# Mutating a minibinder against a Eubacteriales regulator

The target is a putative transcriptional regulator from Eubacteriales.

Target sequence: MGTAERRLEILKYLCKKRHATMPELSEQFGVSLRTIQRDIYEIETTFRVPIDVKCGKYDGGVYVIGNYSFDRTYMHSDEIILLRKIQEIVENKISEKESVMLLQIIKNYEKPA

Starting binder: SQVQELLKRIAEELLEEFGDDDEMKDAIRDYIKMIERHPGDDDRILRAQLRILLRIIREAIRREERRRRSQ

Structure prediction before any mutation:
């Protein structure tokens, strides 16, 4: 399982369970505790998930705060800026149909004014 | 899905942009494999896959800026 695939699967697992220990994640995904720690950092950064990491023998581990779901529709403004930059970079390299689709994606995920 | 084919197409173009950065190329190839292994049109998954791509691109930009400053 590649790194991007593993991190998406961990995100799905955490959003469903709301809490998991680091050893539980290490065993579930077959990677070291250090790898899980890096994965949690990248998941929090990539998806902007409100994650709390607690120390403790019995109640330690990774918590998803509140009722967060990764199904949020709108992207942050900096993500939209990056998407528009990507559109400029690829506009001469992709088909017109693909360009229209990319513009529609940007419009769908940009928060209405 | 058509969106997933677009995400793959963008990733393939980025792969050609980063000829000398093996770590970025590996990350992009890993991303493409993820798309290929998880076909579908679930909008939640598509949004997550797009966010992963954006994270990769942001890292690529950061690395290119560091290269320019060290030269």
């Amino acid at each position: 399982m590649g790194t991007a695939e593993r991190r998406l699967e961990i995100l799905k697992y955490l959003c469903k369970k709301r809490h998991a220990t680091m050893p539980e994640l290490s065993e579930q995904f077959g990677v070291s505790l250090r790898t899980i720690q890096r994965d949690i950092y990248e998941i929090e950064t990539t998806f902007r998930v409100p994650i709390d990491v607690k120390c403790g023998k019995y109640d330690g581990g990774v918590y998803v705060i509140g009722n967060y779901s990764f199904d949020r529709t709108y992207m942050h403004s900096d993500e939209i800026i990056l998407l528009r930059k990507i559109q400029e970079i690829v506009e001469n390299k992709i088909s017109e149909k693909e360009s229209v689709m990319l513009l529609q994606i940007i419009k769908n995920y940009e928060k209405p004014a | 899905s058509q969106v997933q084919e677009l995400l793959k197409r963008i990733a393939e173009e980025l792969l050609e942009e980063f000829g000398d950065d093996d770590e970025m190329k590996d990350a992009i190839r890993d991303y493409i494999k993820m798309i290929e292994r998880h076909p579908g049109d679930d909008d939640r998954i598509l949004r997550a896959q797009l966010r992963i791509l954006l994270r990769i691109i942001r890292e690529a930009i950061r690395r290119e800026e560091r290269r320019r400053r060290s030269q």

All structures and binding effects here are computed, not measured, and may be mistaken.

## Step 1: Q2E/I52L/R55K

The binder's Gln2 rests on target Met101, Ile52 on Phe47, and Arg55 on Thr45 and Thr46 while forming a salt bridge with Glu42. With Q2E/I52L/R55K, predicted affinity falls. Most of these contacts survive, but Lys55 misses Thr45, and binder Arg51 loses a backbone hydrogen bond to Tyr74. No single mutation can be blamed, and the starting design remains the running best.

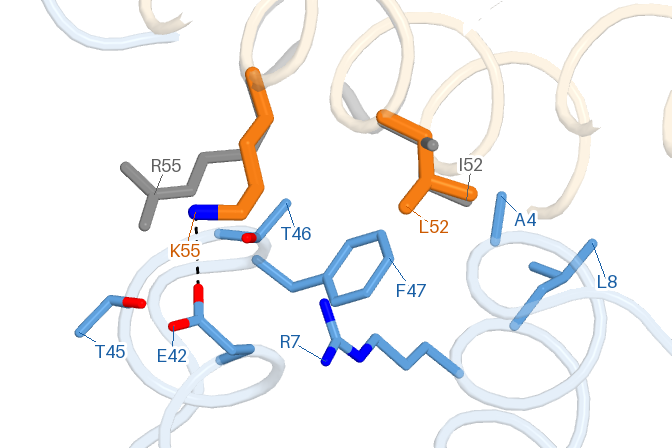
R55K and I52L near target Glu42, Thr46 and Phe47, with old side chains gray, new ones orange and target residues blue. Each close-up shows one of several predicted models, with close polar atoms joined by dashes; the text goes by what most predictions agree on, which may be fewer bonds.

## Step 2: Q2A/R47L/R55K

Binder positions 2 and 55 change alongside Arg47, which hydrogen-bonds to the target backbone at Asp71 and Arg72 and touches Thr73 and Tyr109. Predicted binding suffers badly. The variant finds no reliable pose, so the loss of those hydrogen bonds is only one possible cause.

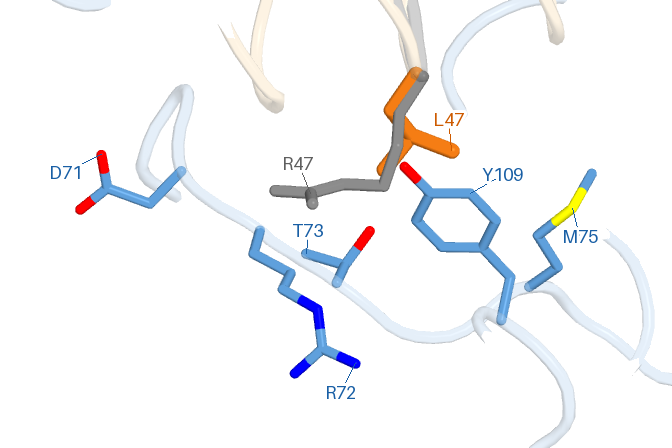
R47L beside target Asp71, Arg72, Thr73 and Tyr109.

## Step 3: E13I

Glu13, on the binder's first helix, lies against target Lys93. What E13I produces is essentially unaltered predicted binding. Isoleucine adds Val90, but contacts with target Ile105 and Tyr109 slip elsewhere, perhaps cancelling the gain. Glu13 stays.

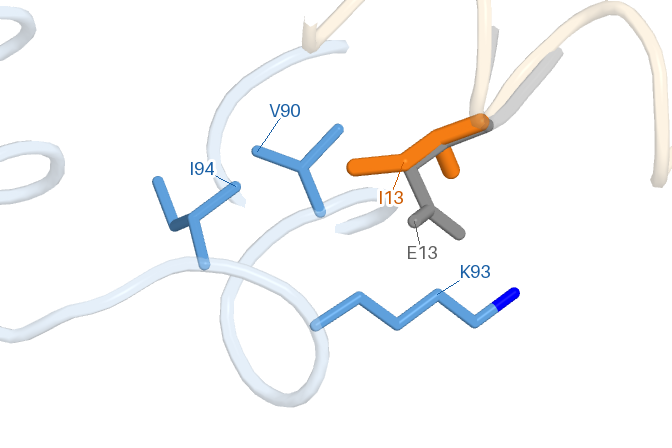
E13I with target Val90, Lys93 and Ile94.

## Step 4: R44H/L54Q/I57E

On the binder's third helix, Arg44 touches target Phe70 and Asp71, Leu54 meets Glu79, Leu82 and Leu83, and Ile57 meets Leu82 and Ile86. All told, this variant is predicted to bind far more weakly. It cannot be placed with confidence. Burying polar groups against that largely aliphatic surface is probably costly, though His44 may contribute.

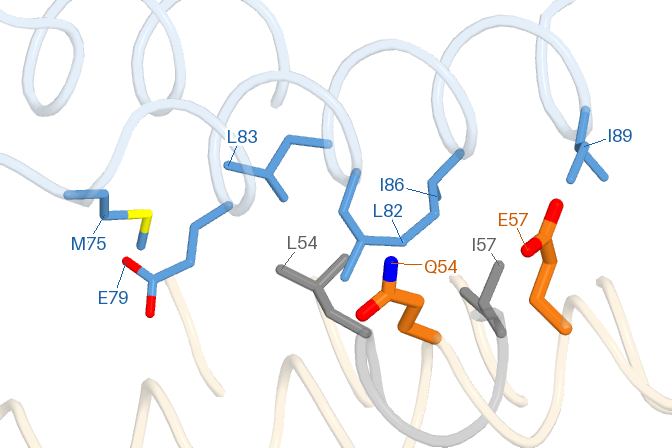
L54Q and I57E facing target Leu82, Leu83 and Ile86.

## Step 5: I52L

Binder Ile52, which leans on target Phe47, now changes alone. Modelled affinity falls. Leucine still reaches the ring, while binder Arg55 loses Thr45. Isoleucine's branching may simply fit better, and this mutation could account for the decline in step 1.

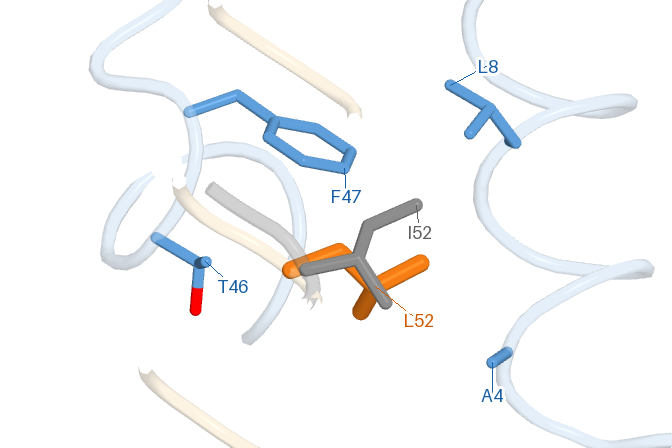
I52L among target Ala4, Leu8, Thr46 and Phe47.

## Step 6: R44F/R47M/L54V

Binder Arg44 and Arg47 lie along the target loop around Phe70 and Asp71, and Leu54 sits on the helix bearing Leu82. With R44F/R47M/L54V, predicted binding improves, giving a new running best.

Phe44 keeps Phe70 and reaches Leu11, Lys12 and Cys15. Met47 gives up the backbone hydrogen bonds and settles against Met75 and Tyr109, while Val54 retains leucine's partners. Added nonpolar burial is the likely reason, although the credit cannot be divided.

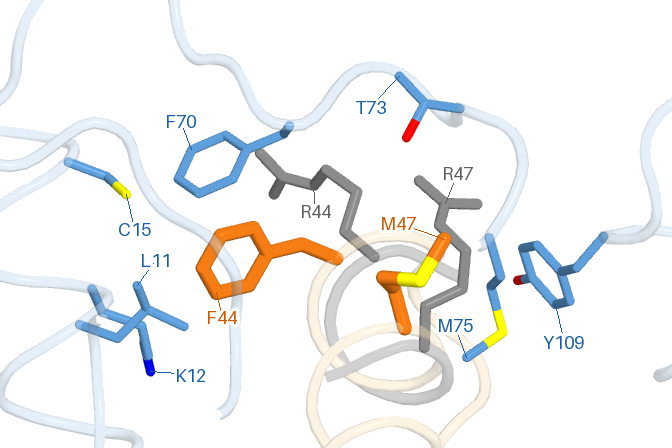
R44F and R47M with target Leu11, Lys12, Cys15, Phe70, Met75 and Tyr109.

## Step 7: R37I

Arg37, on the binder's second helix, forms a salt bridge with target Glu5. R37I yields weaker predicted binding. Isoleucine still touches the glutamate but cannot pair with its charge, which probably explains the loss.

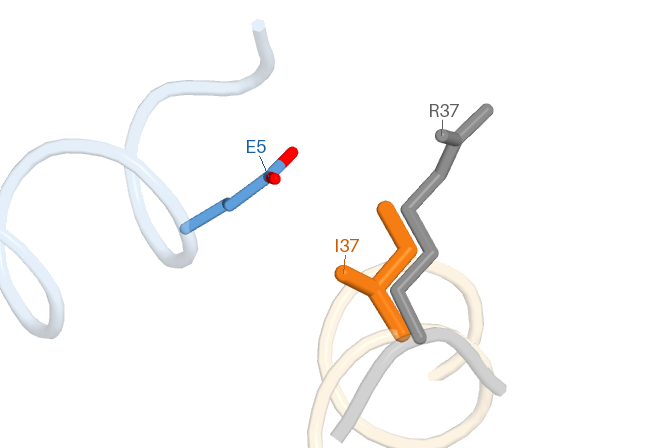
R37I opposite target Glu5.

## Step 8: D43P

Asp43, near the start of the binder's third helix, now only grazes target Tyr109. Overall, the D43P variant is expected to bind more strongly, and it becomes the running best. Proline makes no lasting target contact, but binder Leu50 regains Leu83 and Arg51 picks up Phe70. Proline often suits a helix's first turn, so it may help by steadying the backbone.

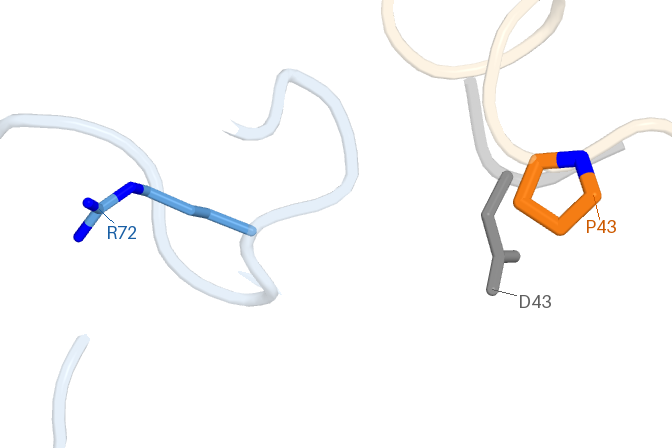
D43P near target Arg72.

## Step 9: L6Y/F44S/M47E

Binder Leu6 touches target Glu98, Met101 and Leu102. Phe44 sits among Leu11, Lys12, Cys15 and Phe70, and Met47 against Phe70, Met75 and Tyr109. Once all three are replaced, predicted affinity drops steeply, and no dependable pose emerges. Serine and glutamate presumably forfeit nonpolar packing, and tyrosine could add crowding.

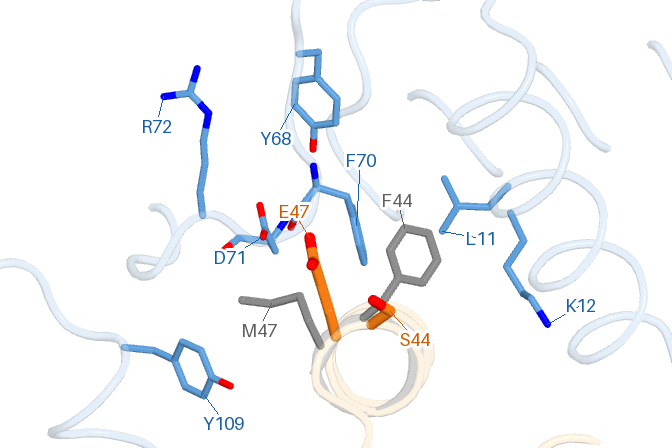
M47E and F44S laid onto the earlier design's pose, near target Leu11, Phe70 and Tyr109.

## Step 10: A48M

Binder Ala48 is tucked against target Phe47 and Phe70. As for A48M, computed binding suffers greatly. Methionine reaches Leu8 and Leu11 but loses Phe70, and binder Asp30 and Met34 both let go of Ala4. The larger side chain seems to wedge the surfaces apart.

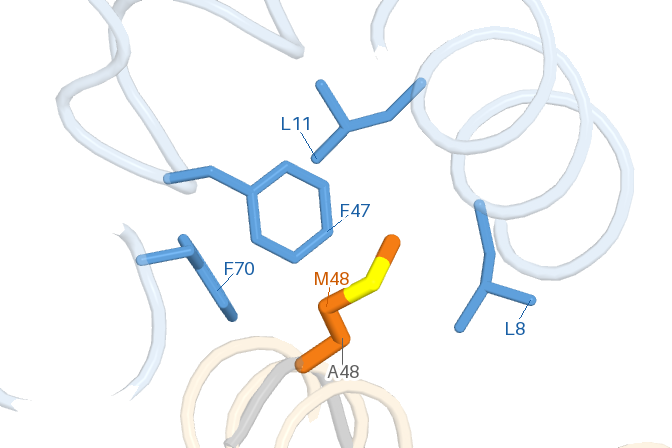
A48M among target Leu8, Leu11, Phe47 and Phe70.

## Step 11: R58E

Binder Arg58 touches target Leu82 and pairs with Asp78, but also sits near the like-charged Arg48. Reversing its charge leaves predicted binding about the same. Glu58 keeps only Leu82, so the lost attraction and relieved repulsion may balance. Arg58 is retained.

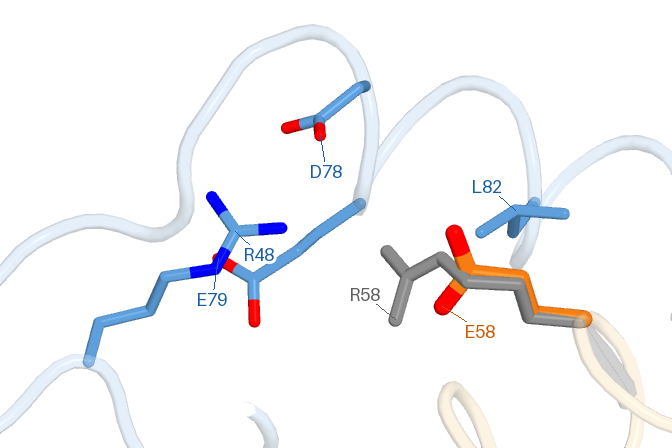
R58E with target Arg48, Asp78, Glu79 and Leu82.

## Step 12: L50S

Binder Leu50 nestles among target Met75, Leu83, Ile105 and Tyr109. On balance, the L50S variant binds more weakly in the prediction. Serine hydrogen-bonds to Tyr109 but abandons the other partners, apparently a poor exchange in so hydrophobic a hollow.

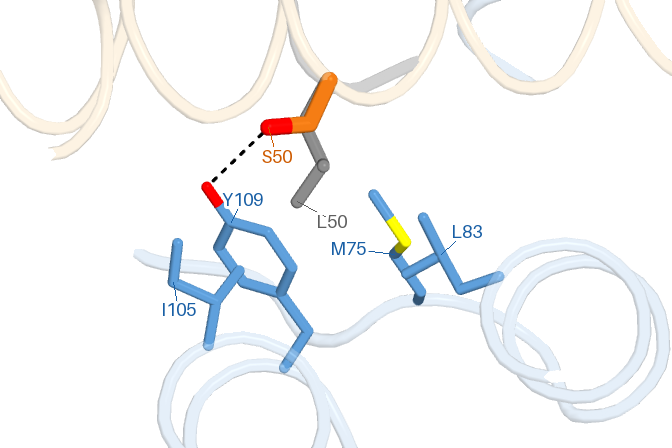
L50S facing target Met75, Leu83, Ile105 and Tyr109.

## Step 13: D30L

Binder Asp30 touches target Gly2 and hydrogen-bonds to the backbone of Thr3 and Ala4, where a helix begins. With D30L, predicted affinity falls sharply. Leucine contacts Phe47 instead, and binder His38 loses Glu5. The aspartate likely caps exposed backbone amides, something leucine cannot do.

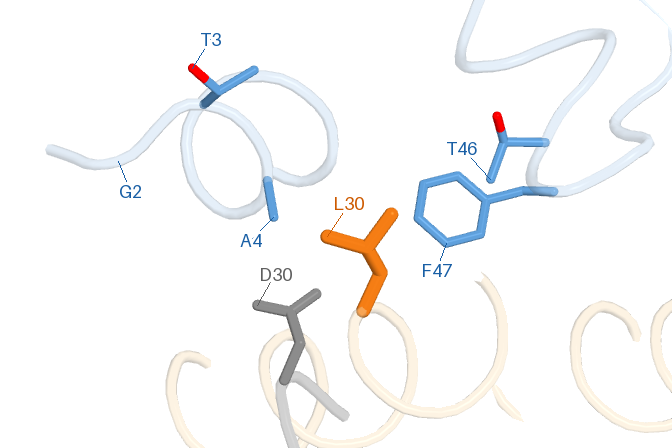
D30L with target Gly2, Thr3, Ala4 and Phe47.

## Step 14: E17K/F18L/F44M

Binder Glu17 touches target Ile89 and pairs with Lys93, Phe18 brushes Ile89, and Phe44 occupies the site by Leu11 and Phe70. Here predicted binding suffers severely. Lys17 loses the salt bridge, Leu18 makes no stable contact, and Met44 no longer reaches Lys12. Both the charge reversal and the missing ring at 44 are plausible causes.

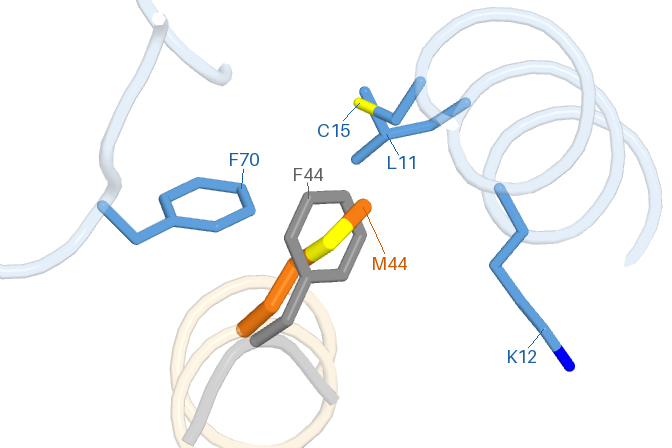
F44M beside target Leu11, Lys12, Cys15 and Phe70.

## Step 15: L6R/L53Y/V54L

Binder Leu6 lies on target Glu98, Met101 and Leu102, Leu53 on Ile86, and Val54 on Glu79, Leu82 and Leu83. What this trio produces is much weaker modelled binding. Arg6 shifts to Met101 and Ile105, Tyr53 scarcely meets Ile86, and binder Arg9 loses its backbone hydrogen bond to Lys93. Leu54 adds Met75 and was present in the starting design, so I suspect the other two, without proof.

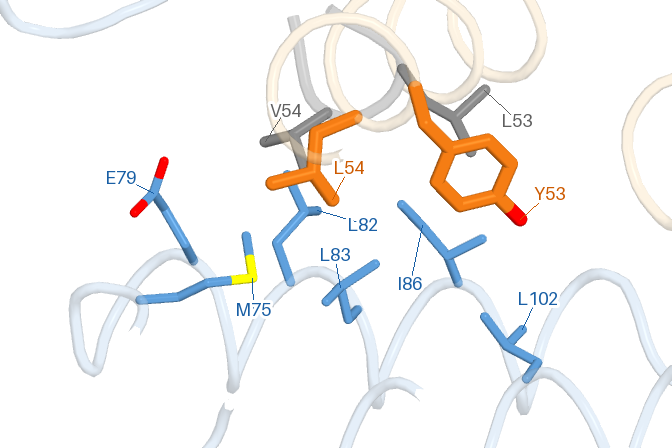
V54L and L53Y with target Met75, Leu82, Leu83 and Ile86.

## Step 16: H38F/I45L/L53N

The binder's loop residue His38 hydrogen-bonds to target Glu5 and touches Leu8. Ile45 meets Leu8 and Lys12, and Leu53 meets Ile86. Taken together, these mutations are predicted to weaken binding. Phe38 lacks the hydrogen bond, Leu45 loses Lys12, and Asn53 puts an amide against Ile86. Any of these could be responsible.

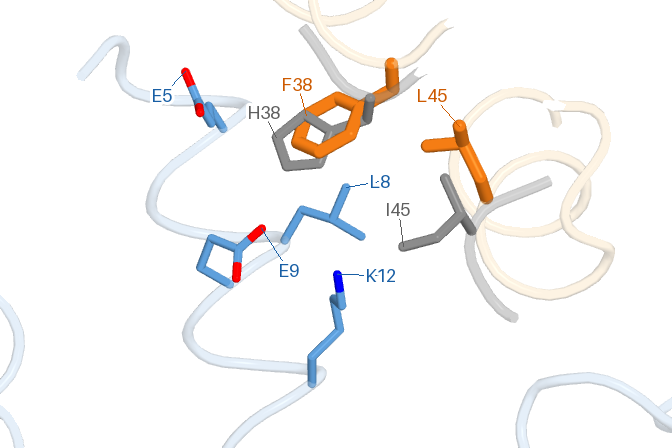
H38F and I45L near target Glu5, Leu8, Glu9 and Lys12.

## Step 17: Q49S

Gln49, on the binder's third helix, has no persistent target contact. With Q49S, predicted affinity rises, and the mutation is kept. Serine makes no steady contact either. Elsewhere, binder Val3 gains Ile105, Ile10 gains Val90 and Asp30 packs against Thr3, but other contacts disappear, so the interface offers no clear explanation.

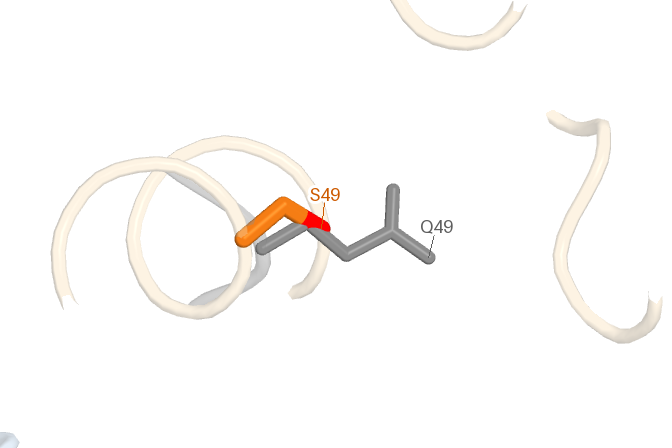
Q49S, with no target residue close enough to be drawn.

## The final design

The best design overall carries D43P/R44F/R47M/Q49S/L54V. It has a confidently modelled interface and is predicted to bind far better than the starting binder.

Final sequence: SQVQELLKRIAEELLEEFGDDDEMKDAIRDYIKMIERHPGDDPFILMASLRILVRIIREAIRREERRRRSQ

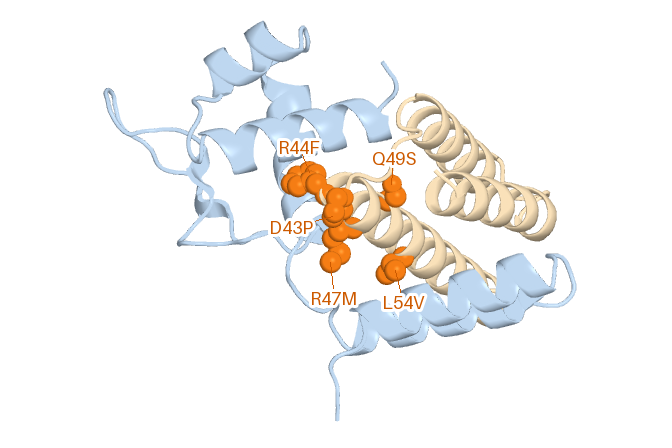
The final complex, with the target pale blue, the binder pale orange and side chains that differ from the start as orange spheres.

## What this target wants

The predictions favor a largely hydrophobic face on the binder's third helix. Leu50 fills the hollow by target Met75 and Tyr109, Ile52 suits Phe47 better than leucine does, and position 48 does better with alanine than with bulky methionine. Phe44 by target Leu11 and Phe70, Met47 by Tyr109, and Val54 by Leu82 and Leu83 are favored as a set. Aliphatic residues at binder positions 6, 53 and 57 also look preferable, though they changed only in combinations.

Around that core, the predictions favor matched polar partners: binder Asp30 at the backbone of target Thr3 and Ala4, and Arg37 with Glu5. Less certainly, they favor His38 with Glu5 and Glu17 with Lys93. Binder Pro43 and Ser49 appear to help indirectly, while positions 13 and 58 tolerate the replacements tried.

The changes to avoid, on these predictions, are polar side chains in the hydrophobic core, extra bulk at binder position 48, and nonpolar replacements for Asp30 or Arg37.